Side-chain replacements in a nanobody against a Salinicoccus response regulator

The target was a response regulator from Salinicoccus, possibly a single domain of it.

Target sequence: MVERTEIHVVEPDEVFRRILIRTLEDGNDVEQLGVHGYSDGYDFMERYRYGEARCIYIINDILPKKNGIELVQHIRKTDIEGVIYFMTRSNTEEEMVYALNMGVDSYFIKPFNLKVFQARINRLVNRGENLWV

Starting nanobody, numbered sequentially rather than by an antibody scheme: EVQLLESGGGEVQPGGSLRLSCAASGFTVSISRLSWYRQAPGKQREWVSTIFVGSLIKYAESVKGRFTISRDNAKNTLYLQMSSLRAEDTAVYYCARHPVGEGGYYFGDGLVWGQGTLVTVKP

Structure prediction before any mutation:
């Protein structure tokens, strides 16, 4: 059965969260892609459900109620295949290595370009092409 | 070309140990998410263990405490050290590279599989 992709955006800033969601939905078929927004770690823990869908997680490193790293640890208990991106203002190698060691796959360093953000995530959603390194 | 070649399978008595190897070519083990899977006769393939790009390692409950996943970056090789083997561990073991690695890169091909190596634990 062809796998649906679910994107989970955890971002406490409501305006920025809505912008990210709209950016991800732009140009994509809603039958093949779901985009879900969460205001904090508790909201994520309450509403998130792991299923058969392939998941992409876009998580702000700093969250009220549950820190971003705590969410990563929770996700990795069940979702071995999912892709986890952090959004962060930090750019130190030490913090990047720490996040990788906890199971984060990559970063968006704030402030970031929304078109670059869209392009990177769309490569994962589309699964179709092995075009960029 | 991305390739994975498993070796080290064989027959072993209950309680015995084996080390499986997965020689990788066409990609770098140290920056890849890699897994072991197994498939017993007549059953669905099941996940055994994953080593992530960093130091995170995860195991299926059925093997936790008995199996150890590791990699040797100099040899570009993934390992599975199995101990306290049981009859239920009899299966063809496969290594796999996840399509997502360092930087969140996705190749679009799904998991890349090796050919498998048979482990038989005598009853």

All structures and binding outcomes here were computed, and none was measured.

Applied to the starting binder, F52W in CDR2 and G104F in CDR3 were predicted to be highly detrimental to binding. F52 had rested against target R76 and I80, while G104 had grazed target D105 and S106. The candidate could not be placed reliably, so crowding by either larger side chain was only a possible explanation. The start remained the running best.

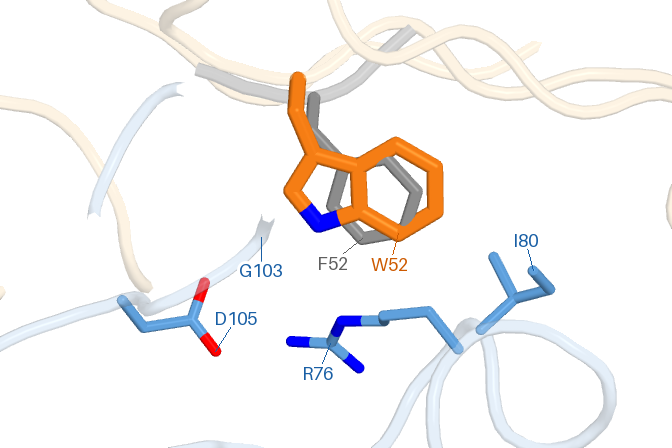
F52W near target R76, I80, G103 and D105, with the old side chain gray, the new one orange and target residues blue. These views use one predicted model apiece and draw its polar contacts as dashes; the text goes by what most predictions agree on, which may be fewer bonds.

Within CDR3, the Y106V replacement left predicted affinity about the same and was not kept. The tyrosine had lain against target L124 and R127 and hydrogen-bonded to R127, whereas valine met target R123. New contacts from binder L56 to target G103 and binder V100 to target L124 may have offset the loss.

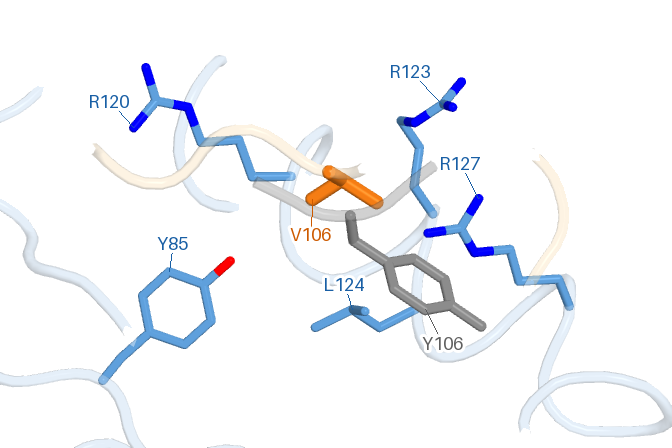
Y106V, with the old binder laid onto the new pose, near target R123, L124 and R127.

Once R33M in CDR1 and S55Y in CDR2 were made, the modelled interaction was severely undermined. R33 had formed a salt bridge with target D105 and hydrogen bonds to the backbone of target I80 and G82, and S55 had hydrogen-bonded to target N101. No dependable complex emerged. Methionine could not supply arginine's polar bonds, though the bulky tyrosine may also have contributed.

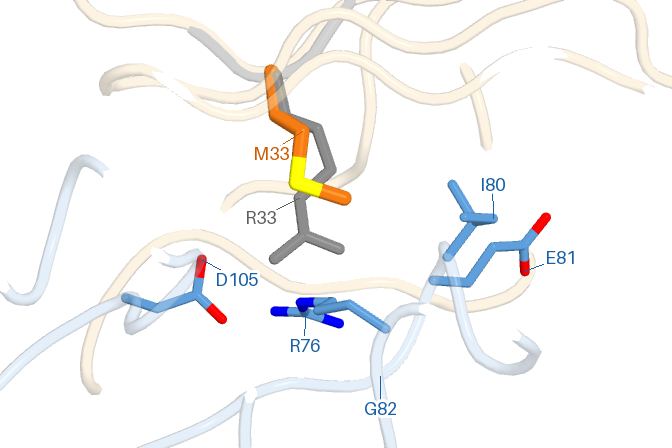
R33M, laid onto the earlier design's pose, near target I80, G82 and D105.

Once H98R and D109G were introduced in CDR3, the nanobody became a tighter predicted binder. H98 had only brushed target E81. In a shifted pose, the longer, positive arginine formed a salt bridge with target E129, despite lying near target R54. Binder position 109 went from no steady contact to a light touch on target R127, and the backbone of binder V100 gained a hydrogen bond to target Y85. The salt bridge plausibly helped, but neither replacement was tested alone. Both entered the running best.

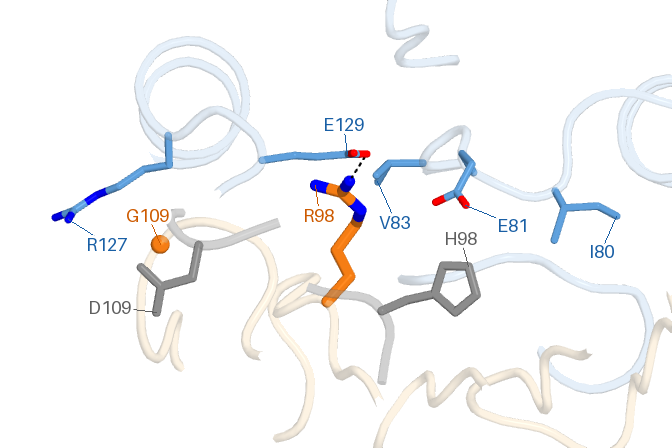
H98R and D109G near target E81, R127 and E129.

Applied to this new running best, K58Y in CDR2 and P99M in CDR3 were predicted to be very damaging. K58 had leaned on target R76 and I80, and P99 had skimmed target L124. Losing proline may have loosened the loop, but there was no trustworthy pose to show it.

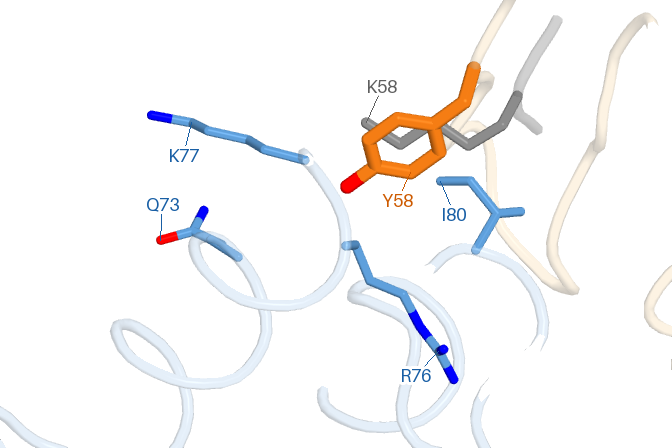
K58Y near target Q73, R76, K77 and I80.

Within CDR3, L111N did not appreciably alter computed affinity and was left behind. Leucine had made glancing contact with target E129 and N130, and asparagine stayed just in reach of E129, suggesting a peripheral position in this pose. A new salt bridge from binder R98 to target E81 brought no clear net benefit.

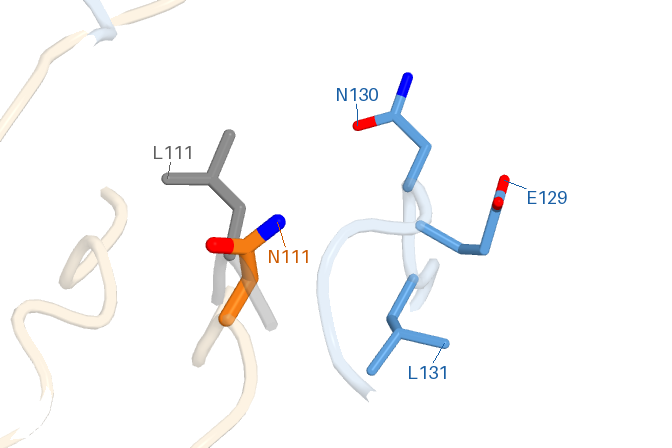
L111N near target E129, N130 and L131.

Once L56N in CDR2 and G108W in CDR3 were made, the predicted interaction was strengthened, and this candidate became the running best. Leucine had rested on target R76, whereas asparagine hydrogen-bonded with target N101 through both side chain and backbone. G108 had scarcely reached target R123 and R127, while tryptophan covered the hydrophobic target residues V83 and L124. The pose shifted again, and binder R33 traded hydrogen bonds to the target backbone at E81 and G82 for ones at G103 and V104. Polar pairing, hydrophobic burial or both could have explained the gain.

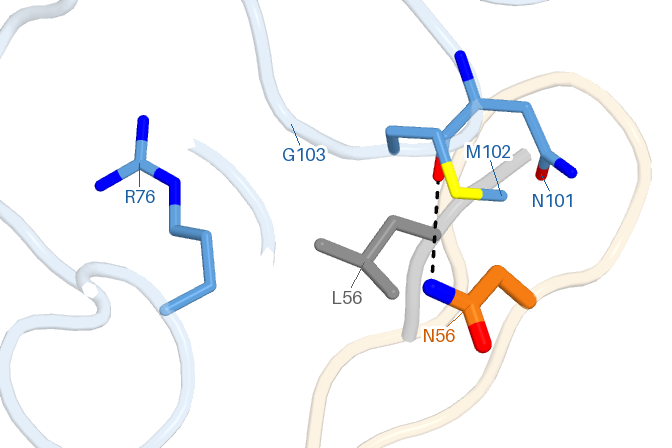
L56N near target R76, N101, M102 and G103.

With F52T and Y106E introduced, the nanobody became a much weaker predicted binder and had no reliable pose. The F52 ring had spanned target I80, N101 and G103, a surface probably too broad for threonine. Y106 had only grazed target R120 and R123, and any attraction between glutamate and those arginines did not rescue the pair.

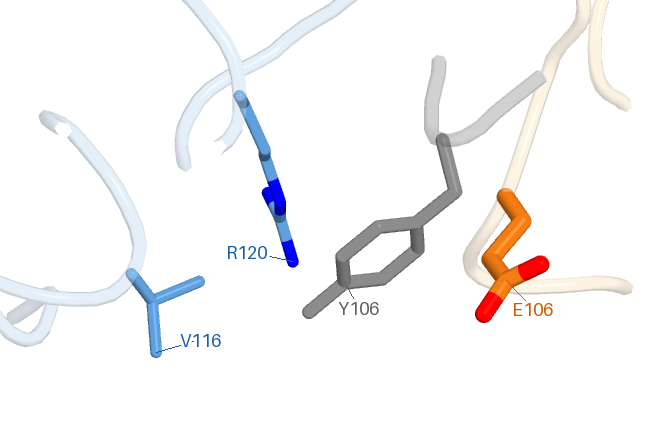
Y106E, laid onto the earlier design's pose, near target V116 and R120.

Applied together, V53T in CDR2 and G101N in CDR3 were predicted to be detrimental. Binder position 53 exchanged hydrophobic contact with target L100 for a hydrogen bond to the backbone of target N101. The G101 backbone had hydrogen-bonded to target D105 and S106, but asparagine held no steady contact, perhaps because so close an approach left little room for a side chain.

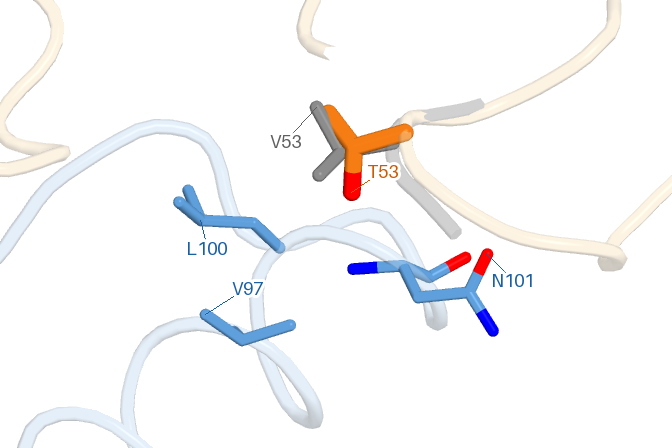
V53T near target V97, L100 and N101.

Within the binder, V53G and R98H sharply decreased predicted affinity, leaving no credible complex. Glycine removed the side chain that had met target L100. In the running best, R98 by now formed a salt bridge with target D105 and hydrogen bonds to the backbone of target E81 and G82, a network that the shorter, mostly neutral histidine was unlikely to sustain.

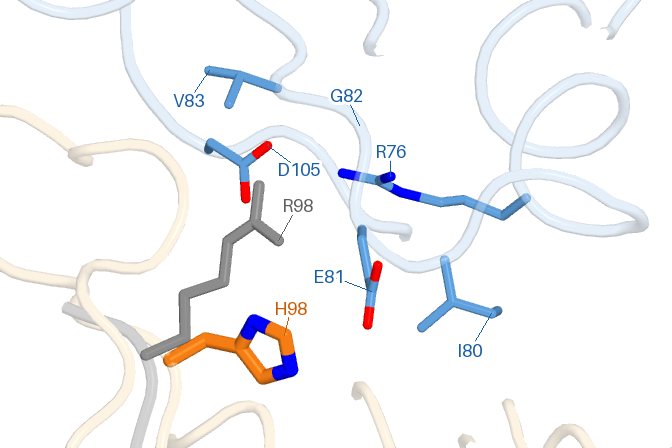
R98H near target E81, G82 and D105.

Once F52W and R98G were made, the computed interaction was badly undermined, and the candidate could not be positioned with confidence. Glycine could not replace arginine's bonds to target E81, G82 and D105, and tryptophan may have fitted poorly between target I80 and N101. The two effects could not be separated.

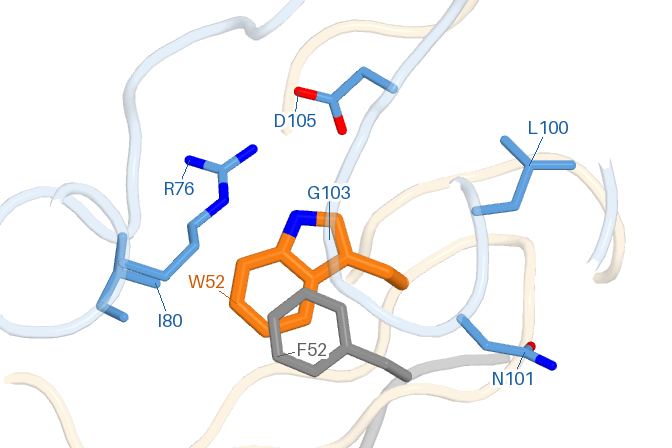
F52W near target I80, N101 and G103.

Once N56S and G109D were introduced, the nanobody became a far weaker predicted binder, with no settled pose. Serine may have been too short to reproduce asparagine's contacts with target N101. G109 had hardly touched target R127, so any cost of restoring aspartate might have come from loop shape.

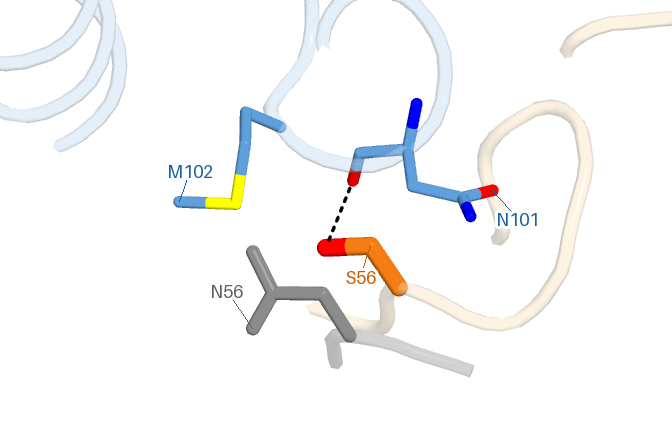
N56S near target N101 and M102.

Applied to the running best, F52M and L111G were predicted to be strongly detrimental. Methionine kept the ring's contacts with target N101 and G103 but lost target I80. L111 had rested against target W132 in this pose, and glycine only brushed it. Binder T50 also lost target I80, and binder W108 lost target L124, suggesting looser hydrophobic packing in both regions.

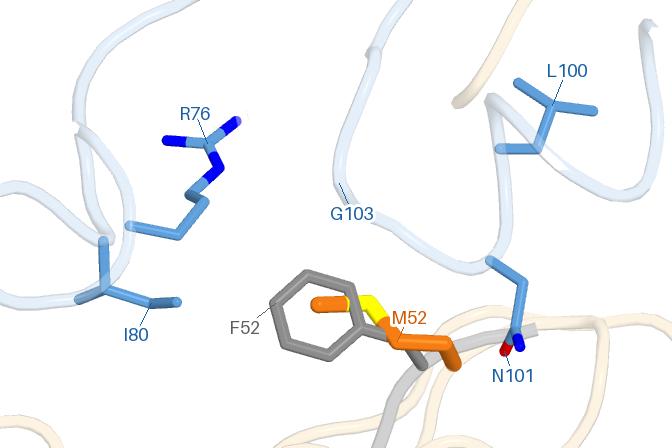
F52M near target I80, N101 and G103.

Within CDR2, F52L alone greatly decreased predicted affinity. Phenylalanine had covered target I80, N101 and G103, while leucine yielded no dependable pose. This single replacement suggested that hydrophobicity was not enough, and that the flat shape and size of the phenyl ring mattered.

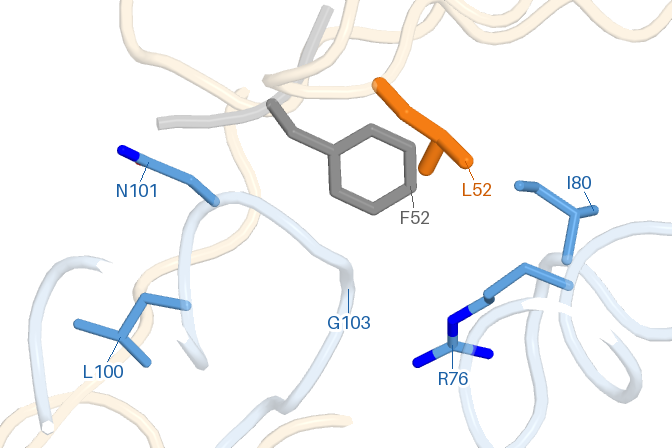
F52L near target I80, N101 and G103.

Once R33I and K58Y were made, the modelled interaction was greatly weakened. R33 had paired with target D105 and hydrogen-bonded to the backbone of target G103 and V104, whereas isoleucine merely grazed D105. Tyrosine kept lysine's contact with target I80 and added target R76, but the pose shifted and binder V53 left target L100. Losing the arginine network was a plausible cause, though not an isolated one.

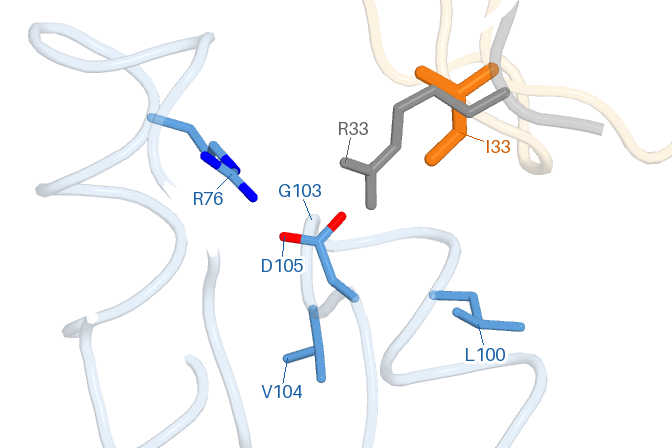
R33I near target G103, V104 and D105.

Once Y105D was introduced in CDR3, the nanobody became a tighter predicted binder and the new running best. Tyrosine had simply lain against target R120. Aspartate formed a salt bridge with that arginine and a hydrogen bond to target Y85. As the only replacement, it earned the credit, probably because a carboxylate complemented both the positive charge and the neighboring hydroxyl.

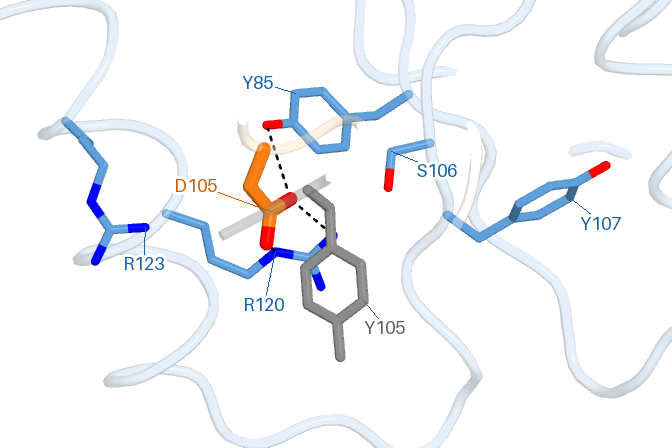
Y105D near target Y85, R120 and R123.

Applied to this binder, S55T and K58L in CDR2 were predicted to be roughly neutral and were not carried forward. Threonine retained serine's hydrogen bond to target N101, which ran through the binder backbone. Position 58 moved from target I80 to target R76. Binder D105 lost its bond to target Y85 without an evident net penalty.

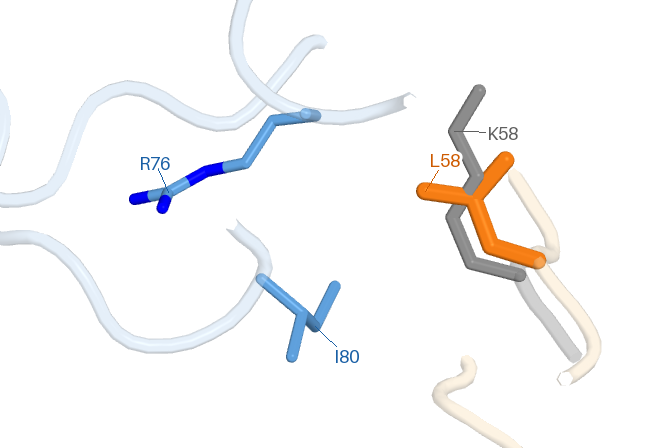
K58L near target R76 and I80.

Within CDR3, F107Y and W108G steeply decreased computed affinity. F107 had lain along target R123 and R127, whereas tyrosine met target L124. W108, by then resting on target R127 and L131, gave way to a glycine with just a backbone hydrogen bond to R127. Binder D105 also lost its salt bridge to target R120, so the original aromatic pair may have helped position the loop.

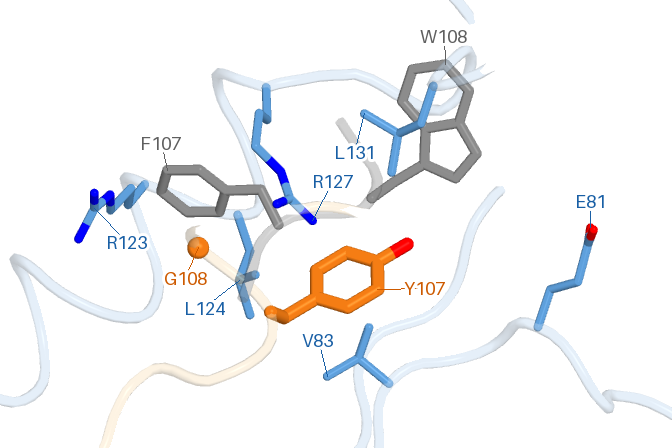
W108G and F107Y, with the old binder laid onto the new pose, near target R123, L124, R127 and L131.

The best design overall carried L56N, H98R, Y105D, G108W and D109G. It was predicted to bind far better than the start, with moderate confidence in its modelled interface.

Final sequence: EVQLLESGGGEVQPGGSLRLSCAASGFTVSISRLSWYRQAPGKQREWVSTIFVGSNIKYAESVKGRFTISRDNAKNTLYLQMSSLRAEDTAVYYCARRPVGEGGDYFWGGLVWGQGTLVTVKP

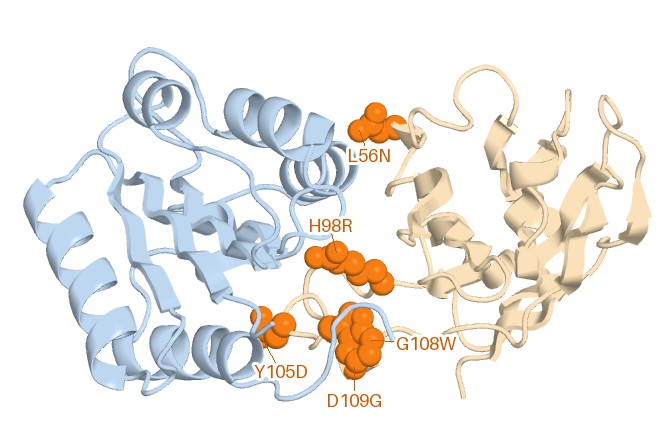
The whole final complex, with the target pale blue, the binder pale orange and side chains that differ from the start as orange spheres.

For this target, the predictions favored arginines at binder positions 33 and 98, pairing with target D105 and the nearby backbone, and an aspartate at binder 105 facing target R120 and Y85. They favored phenylalanine at binder 52, which joined binder W47 and T50 around target I80, along with valine at 53 against target L100 and asparagine at 56 against target N101. In CDR3, the preferred design had glycines at 101 and 109, and aromatic F107 and W108 across target R123, R127 and L131.

Binder positions 55, 58, 106 and 111 tolerated some replacements, though not every combination. The predictions argued against replacing F52, even with another hydrophobic residue, and against removing either arginine, adding a side chain at binder 101 or stripping the ring from W108. The evidence was most direct for binder F52 and D105, since the other preferences rested on paired replacements and modelled contacts.